The target is a Bet v I/major latex protein domain from the Araceae, the arum family.

Target sequence: MPIFTEEFTSKVAPSKLFQAGAVDSHNLIPKLMPEAVSSATLLVGDGGVGTVKLFKFTDVVPYDSLKERVELLDKENLEYTHSWIEGGLLGAKLQSATYNIKIHPGADGGSVIKITVDYQPKPGAELTEADINADKEESYGVFQAVEAYLLANPGVYAA

The starting binder is a helical miniprotein of 80 residues: DEEEIREEVRKLKKKIKKLLEKNNIDKNSSIYKFFAKFDVDDIKDLAQLIAFKFLLKRYIYYFNNNDFDEFRRLRRRRRR

Here is the predicted structure of the unmutated complex.
């Protein structure tokens, strides 16, 4: 069962990153990727623990959807956990996966972001280094896009 | 920086075009038309440009690690 942790830094404030990148991701990500994401909706819940987010993709994406469940949302400690339910890049190989995101204060009002991922492959399936690196690059890419948006739009997600 | 990201996207576009041709993807398909007509200079928003770069990287990963006939089957199932 592969587990890995990565850290990133940002000059965006922790509460802002948490709100945009985790809490409100279903509203923000479609705006960042209009050519790829046709909709993102809440199938269950209102954004809190137990919420299921459905991302639907356009015909230019090789898979048609992704479902995630919110497992932990701690606004005081800026910690967010979601689990993969089905679909997406690695959906054919996974029984489950859990993504834990914790945001700490960084230098000069910025942030340090720690992401821990725990994969549970299906029986007989094997996650290669390439599979894991692709998932890591997706997470990093989403983070960079969110960061760039927040830096260009300093009034949004203001605390 | 932004121009470095644009240059990276141009390289990824060329790589994807080669992958589409290698796999004989229909030039009338949505995926082919999308990659044939996009111009990186039309993407003005830096956040969207960054997101687009990682979308292209996911395509390259997908084509290198998955049977493209499976991609066609999944699209046919959804339309039926």
């Amino acid at each position: 069962m592969p587990i890995f942790t990565e850290e990133f830094t940002s000059k965006v404030a922790p509460s802002k990153l948490f709100q945009a990148g985790a809490v409100d991701s279903h509203n923000l990500i479609p705006k960042l990727m209009p050519e790829a994401v046709s909709s993102a909706t809440l199938l269950v819940g209102d954004g809190g623990v137990g919420t299921v987010k459905l991302f639907k993709f356009t015909d230019v994406v090789p898979y048609d959807s992704l479902k995630e469940r919110v497992e932990l949302l701690d606004k005081e400690n800026l910690e967010y956990t979601h689990s993969w339910i089905e679909g997406g890049l690695l959906g054919a190989k996974l029984q489950s996966a859990t993504y834990n995101i914790k945001i700490h204060p960084g230098a000069d009002g910025g942030s340090v972001i720690k992401i821990t991922v725990d994969y549970q492959p299906k029986p007989g399936a094997e996650l290669t280094e390439a599979d894991i690196n692709a998932d890591k690059e997706e997470s990093y890419g989403v983070f960079q896009a969110v960061e760039a948006y927040l830096l260009a739009n300093p009034g949004v997600y203001a605390a | 920086d932004e121009e470095e990201i644009r240059e990276e996207v141009r390289k990824l576009k060329k790589k994807i075009k080669k992958l589409l041709e290698k796999n004989n993807i229909d030039k009338n398909s949505s995926i082919y038309k999308f990659f044939a007509k996009f111009d990186v200079d039309d993407i003005k928003d830096l956040a969207q440009l960054i997101a687009f770069k990682f979308l292209l990287k996911r395509y390259i990963y997908y084509f290198n690690n998955n049977d493209f006939d499976e991609f066609r089957r999944l699209r046919r199932r959804r339309r039926r």

The site combines target helices (Lys31, Leu32, Leu89 and the stretch from Ala130 to Tyr149) with loops at Met33 to Ala36 and Asp59 to Pro62. The binder meets it mainly with its third helix. All structures and binding effects here are computed, not measured, and may be mistaken. Each trial alters the best design so far, called the incumbent.

## Trial 1: I50L

Problem: Suppose we swap in I50L. Is that a predicted upgrade for binding?

Solution: No, a downgrade. Binder Ile50, in helix 3, rests against target Gln144 and Ala145, and so does leucine. The contacts don't explain the loss, though isoleucine's branching may fit better.

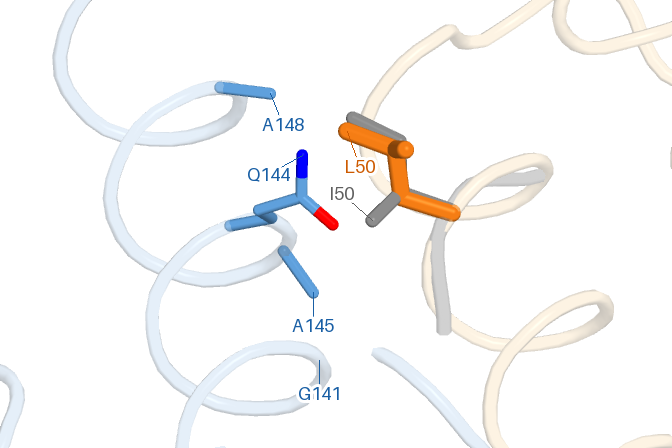
I50L beside target Gln144 and Ala145, with the old side chain gray, the new one orange and target residues blue. The close-ups each come from a single predicted structure, whose polar contacts are dashed; the description keeps to bonds found in a majority of the models.

## Trial 2: F54W+Y61R+N65E

Problem: Is F54W+Y61R+N65E a poorer predicted binder than the incumbent?

Solution: Yes, far poorer, with no reliable pose. Along binder helix 3, Phe54 lies against target Glu137 and Gly141, Tyr61 hydrogen-bonds to target Asp131, and Asn65 grazes target Ala130. Added bulk or new charges could be responsible, but the changes can't be separated.

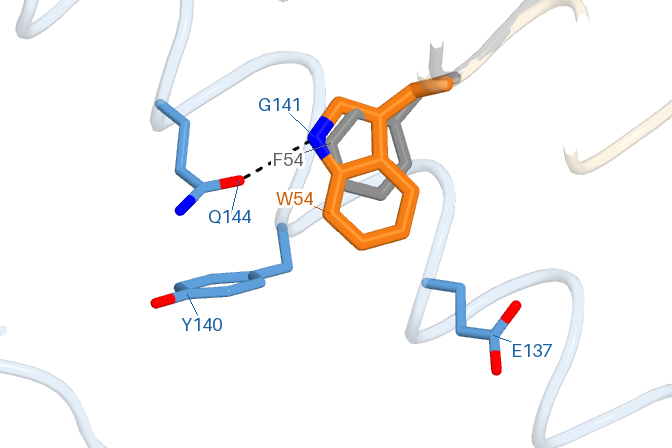
F54W near target Glu137, Tyr140 and Gly141.

## Trial 3: Q48L

Problem: Is Q48L predicted to strengthen or weaken binding?

Solution: To weaken it greatly, leaving the placement uncertain. Binder Gln48, in helix 3, hydrogen-bonds to the backbone of target Lys31 and touches Leu32 and Pro34. Leucine cannot make that bond, which probably matters.

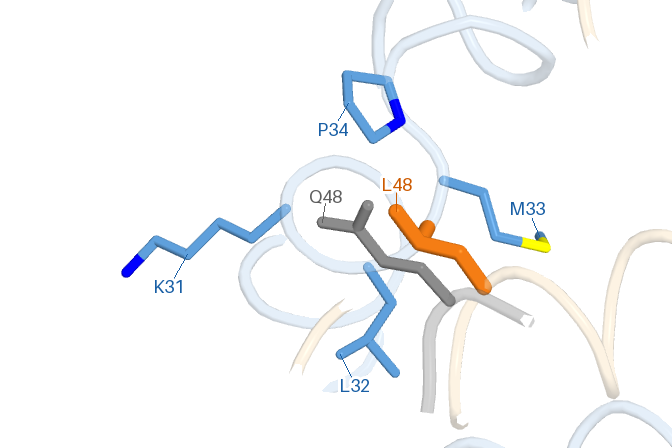
Q48L with target Lys31, Leu32 and Pro34.

## Trial 4: Q48D

Problem: Would Q48D be an upgrade for predicted binding?

Solution: No, a large downgrade, again without a dependable pose. Aspartate is polar, but it is shorter and cannot donate a hydrogen bond to a backbone carbonyl. Both replacements suggest that this spot needs glutamine's reach and amide.

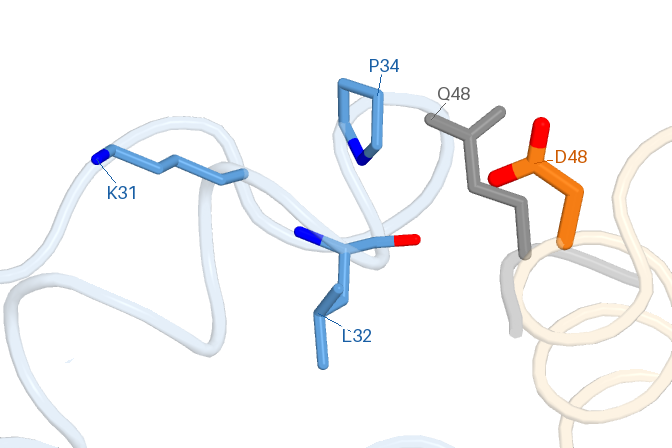
Q48D with target Lys31, Leu32 and Pro34.

## Trial 5: A47K+F54Y+Y61H

Problem: Is A47K+F54Y+Y61H expected to bind more poorly than the incumbent?

Solution: Yes, much more poorly, and it finds no convincing pose. Binder Ala47, in helix 3, tucks against target Ala148 and Tyr149, where lysine may not fit. The rings at binder positions 54 and 61 change too, so blame stays unassigned.

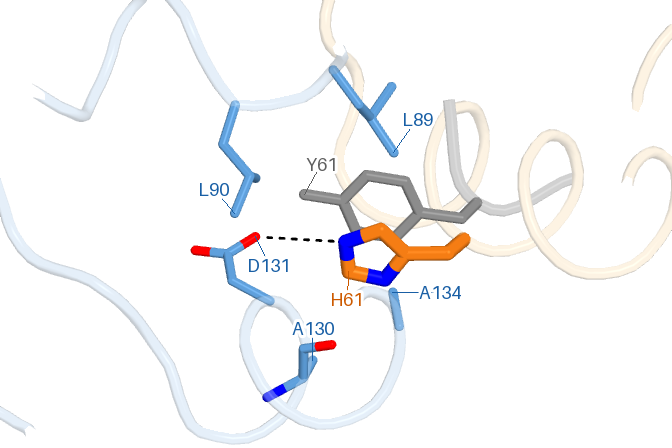
Y61H near target Leu89, Asp131 and Ala134.

## Trial 6: F54A

Problem: Does F54A strengthen or weaken predicted binding?

Solution: It strengthens it, and F54A joins the incumbent. Alanine gives up the ring's contact with target Glu137 but keeps Gly141, while binder Arg78 leaves target Asp64. Glycine exposes a flat patch of helix, and a small partner plausibly lets the two helices settle together.

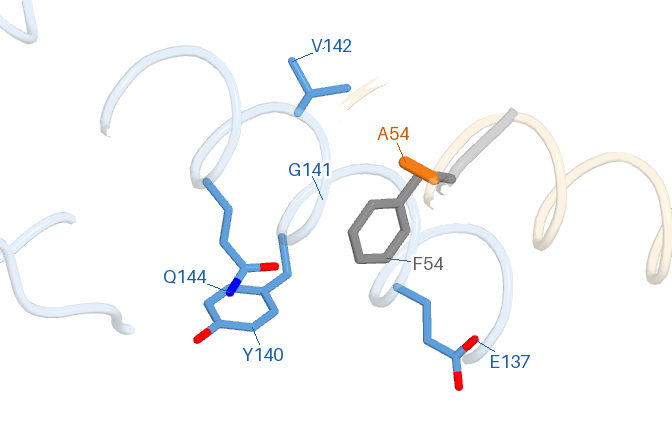
F54A facing target Glu137 and Gly141.

## Trial 7: Y61D

Problem: Suppose Y61D goes in. Does the model see an upgrade?

Solution: No, a downgrade. Binder Tyr61 now touches target Ala130, Asp131 and Ala134, hydrogen-bonding to Asp131. Aspartate keeps only Ala134. It probably suffers from losing the bond and bringing negative charge near an acid, even though binder Arg58 picks up Ala134.

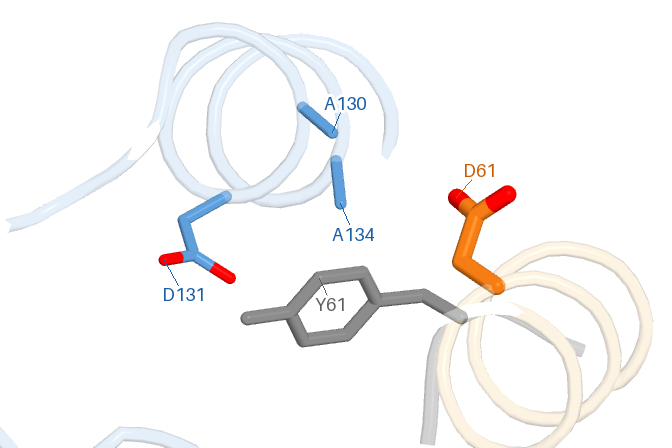
Y61D near target Ala130, Asp131 and Ala134.

## Trial 8: F34Y+A54R+L55K

Problem: Is F34Y+A54R+L55K a poorer binder in the prediction?

Solution: Yes, by a wide margin, with no settled pose. Binder Phe34, in helix 2, leans on target Glu35 and Val60, while binder Ala54 and Leu55 meet target Gly141 and Ala36. Long, charged side chains seem ill suited to those last two small partners, but no change is tested alone.

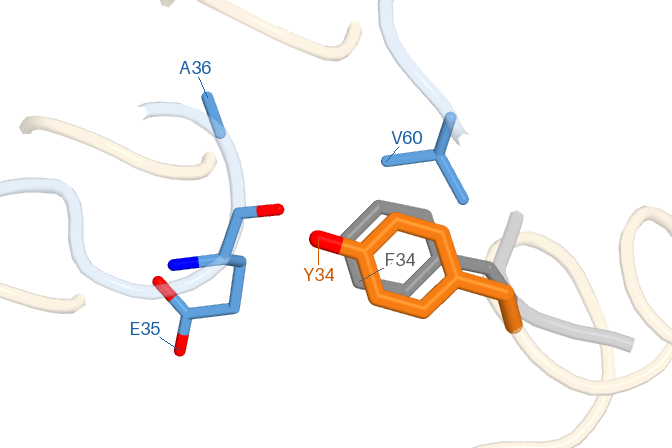
F34Y overlaid on the incumbent's pose, near target Glu35 and Val60.

## Trial 9: R78N

Problem: Is R78N predicted to strengthen or weaken binding?

Solution: Neither; predicted binding stays about the same, and the incumbent stands. Binder Arg78, in helix 4, no longer has a steady partner. Asparagine touches target Asp64, but this peripheral contact appears to add little.

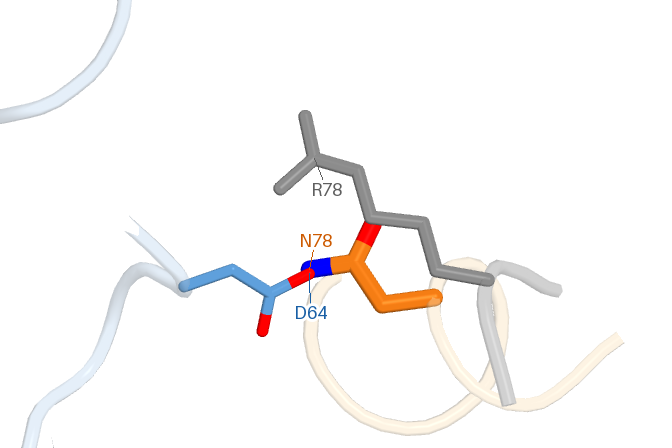
R78N beside target Asp64.

## Trial 10: F35N

Problem: Would swapping in F35N upgrade the modelled binding?

Solution: No, it is a downgrade. Neither side chain, in binder helix 2, steadily touches the target. Elsewhere, binder Leu46 and Tyr61 gain contacts, but Gln48, Ala54 and Tyr59 lose their links to target Pro34, Gly141 and the Val61 backbone, respectively. The ring may support the binder's own packing.

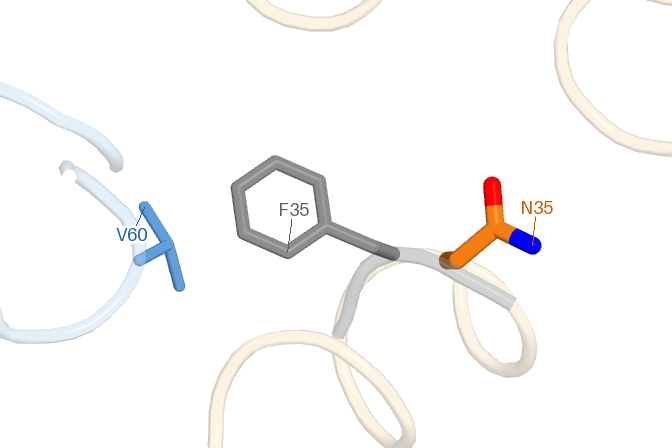
F35N near target Val60.

## Trial 11: A51P+L55M+R75Q

Problem: Is A51P+L55M+R75Q predicted to be a poorer binder?

Solution: Yes, far poorer, with no trustworthy pose. Binder Ala51 nestles against target Leu32 and Met33, and Leu55 against Ala36. Binder Arg75, in helix 4, pairs with target Asp59 and bonds to the Thr58 and Val61 backbone. A helix-bending proline and a lost charge are both suspects, and methionine's role is unknown.

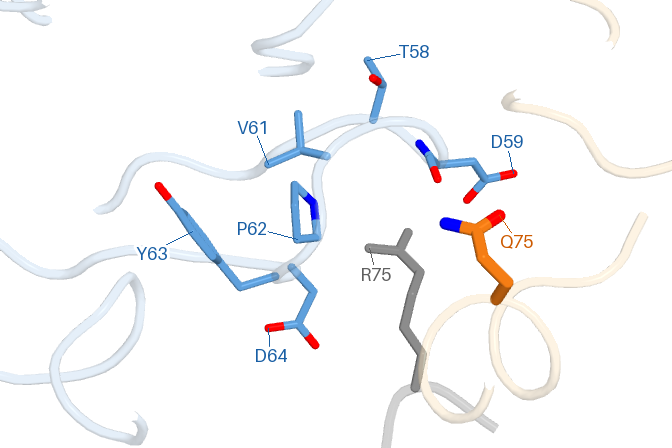
R75Q overlaid on the incumbent's pose, near target Thr58, Asp59 and Val61.

## Trial 12: A47L

Problem: Should we expect A47L to strengthen or weaken binding?

Solution: The prediction is much weaker binding, with no clear pose. Leucine is hydrophobic and comfortable in helices, so the likely trouble is size. Target Ala148 and Tyr149 seem to leave room for little beyond a methyl group, consistent with the earlier variant carrying lysine.

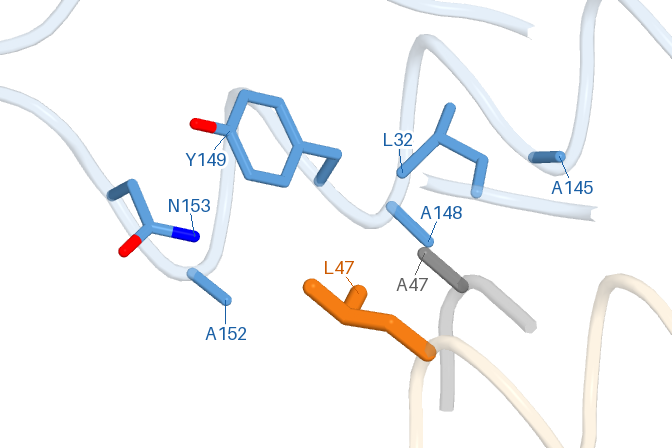
A47L against target Ala148 and Tyr149.

## Trial 13: L55F

Problem: Suppose we try L55F. Is it a predicted upgrade?

Solution: Yes, an upgrade, and it is carried forward. Binder Leu55 touches only target Ala36, whereas phenylalanine also reaches Val61. Spanning the two target loops with a nonpolar ring apparently outweighs the loss of binder Tyr59's bond to the Val61 backbone.

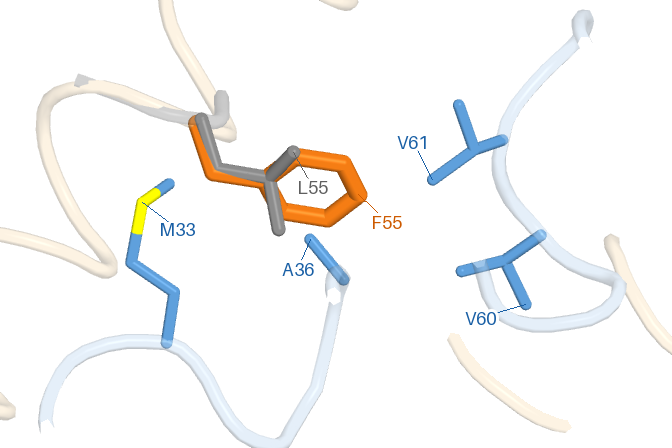
L55F between target Ala36 and Val61.

## Trial 14: F34M

Problem: Is F34M computed to be a poorer binder than the incumbent?

Solution: Yes, a poorer one. Methionine keeps target Glu35 but loses Val60. Binder Tyr59 also loses its bond to the Val60 backbone, and binder Arg75 its packing with target Asp59. The rigid ring may help hold the binder against this loop.

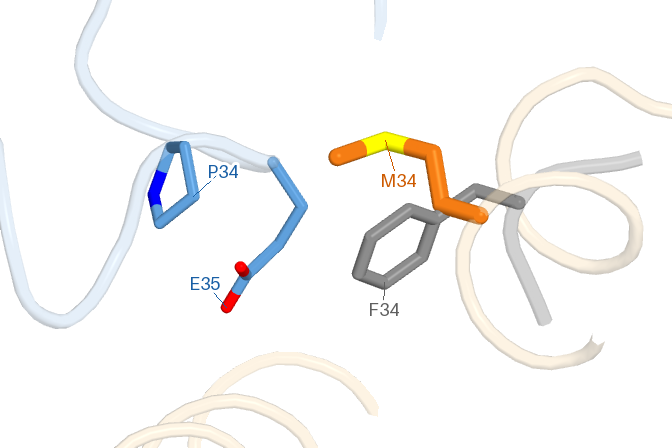
F34M near target Pro34 and Glu35, with the incumbent overlaid on the variant's pose.

## Trial 15: I31F+F55V+D67E

Problem: Is I31F+F55V+D67E predicted to strengthen or weaken binding?

Solution: To weaken it. Binder position 31, in helix 2, touches target Val60 either way. Glu67, in a binder loop, gains a salt bridge to target Lys93 but stays near the like-charged Asp131. Binder Val55 only brushes target Met33 and Ala36. Losing the ring is a plausible cause, though not an isolated one.

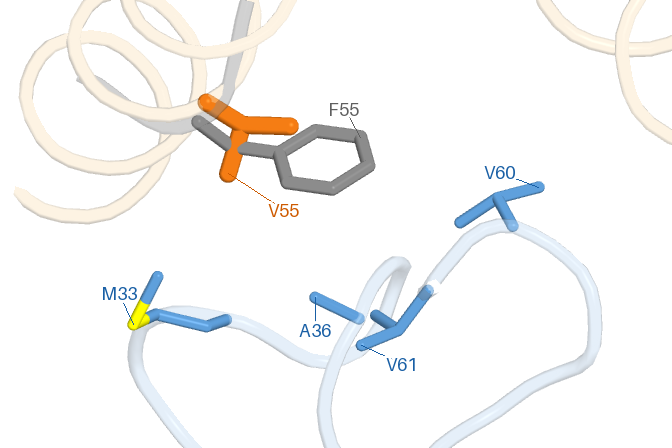
F55V near target Met33, Ala36 and Val61.

## Trial 16: L46E

Problem: Would L46E be an upgrade in the model?

Solution: No, more of a wash, so the incumbent stays. Binder Leu46, in helix 3, touches target Ala148 in the starting design but has no steady contact now. Glutamate has none either, which may be why the charge is tolerated.

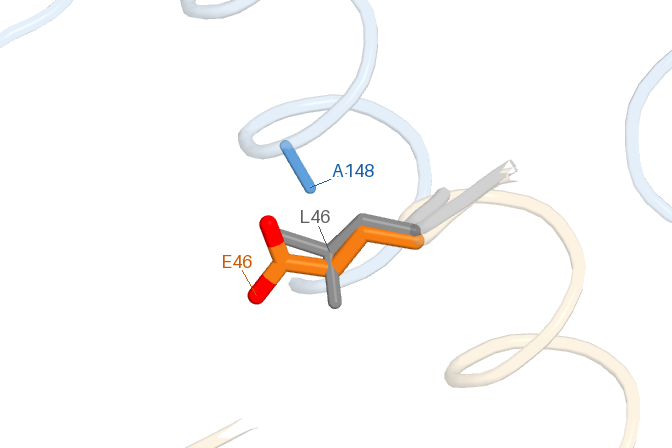
L46E near target Ala148.

## Trial 17: F55D

Problem: Is F55D a poorer predicted binder than the incumbent?

Solution: Yes, it is poorer. Aspartate trades the ring's packing on target Ala36 and Val61 for a glancing touch of Met33 and Ala36. New contacts from binder Arg58, Tyr59 and Tyr61 don't compensate. This patch seems to prefer a large hydrophobic group.

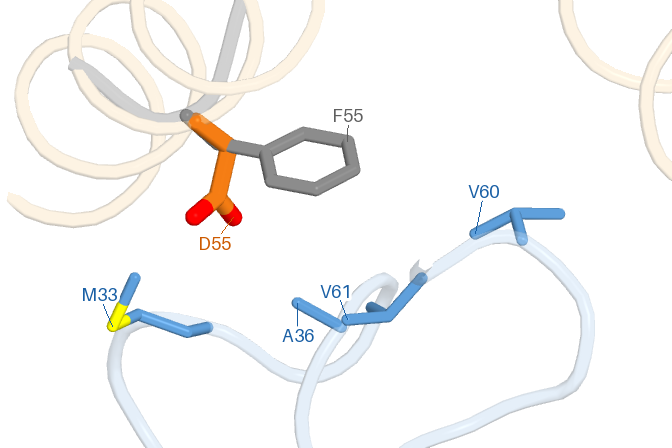
F55D near target Met33, Ala36 and Val61.

## Trial 18: R58D

Problem: Does R58D strengthen or weaken the computed binding?

Solution: Neither; it stays about level, and the incumbent keeps arginine. Binder Arg58, in helix 3, forms salt bridges with target Asp135 and Glu138. Aspartate loses both and puts a like charge beside Glu138, while still touching it and target Leu89. The contacts don't explain this tolerance, a reminder that a modelled salt bridge may contribute little.

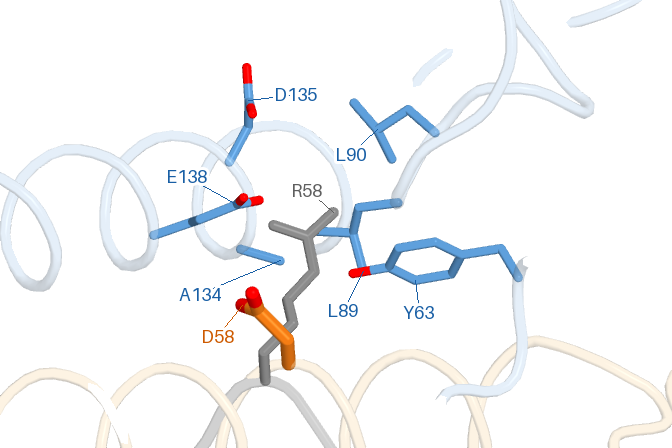
R58D among target Leu89, Asp135 and Glu138.

## Trial 19: S30K+Y59Q+Y61H

Problem: Suppose we swap in S30K+Y59Q+Y61H. Is predicted binding upgraded?

Solution: Yes, and all three changes are kept. In binder helix 2, Ser30 hardly reaches the target, whereas lysine forms a salt bridge with target Asp59. In helix 3, Gln59 gives up tyrosine's bond to the target Val60 backbone and just skims Pro62. Binder His61 loses target Ala130 but keeps Ala134 and the bond to Asp131. The new charge pair is an appealing explanation, but credit belongs to the set.

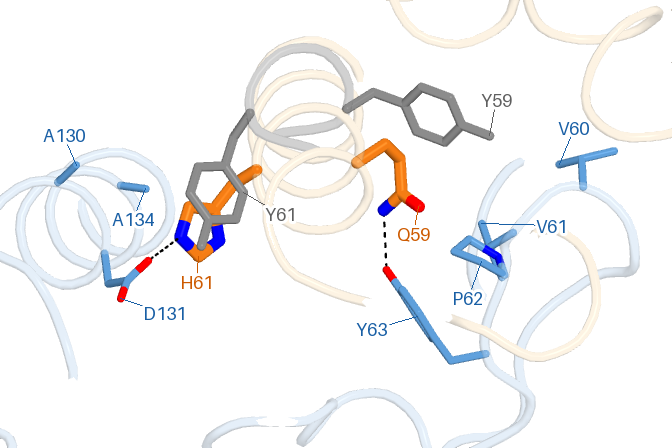
Y61H and Y59Q near target Val60, Pro62, Asp131 and Ala134.

## The resulting design

The best design overall carries S30K+F54A+L55F+Y59Q+Y61H. It is predicted to bind far better than the start, with a confidently modelled interface.

Final sequence: DEEEIREEVRKLKKKIKKLLEKNNIDKNSKIYKFFAKFDVDDIKDLAQLIAFKAFLKRQIHYFNNNDFDEFRRLRRRRRR

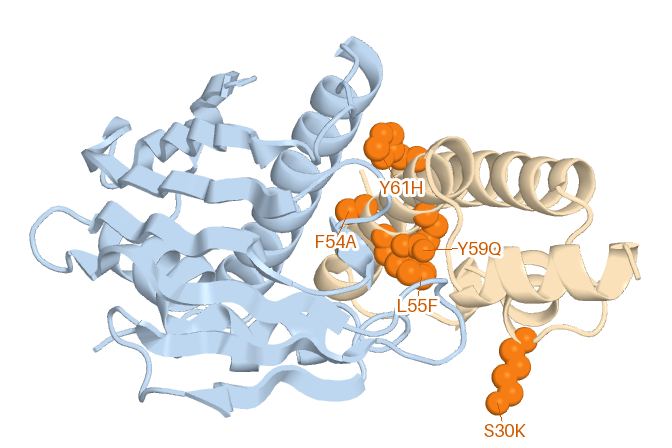
The final complex, with the target pale blue, the binder pale orange and side chains that differ from the start as orange spheres.

## What this target wants

The predictions favor a central binder helix shaped closely to the site. It needs small side chains where it meets the target's last helix: Ala47 against target Ala148 and Tyr149, and Ala54 against Gly141. Between them, binder position 50 does better with isoleucine than leucine.

Facing the target's loops, the predictions favor aromatic bulk, with binder Phe55 across target Ala36 and Val61, and Phe34 on Glu35 and Val60. Binder Phe35, which touches target Val60 in the final model, is also worth keeping.

The favored polar anchors are binder Gln48, bonded to the target Lys31 backbone, and a ring at binder position 61 that can hydrogen-bond to target Asp131. Binder Lys30 suits target Asp59, although its benefit is untested alone. Binder positions 46, 58 and 78 each tolerate the one change tried.

The predictions argue against enlarging binder positions 47 or 54, replacing Gln48, putting aspartate at 55 or 61, and giving up the rings at 34 and 35.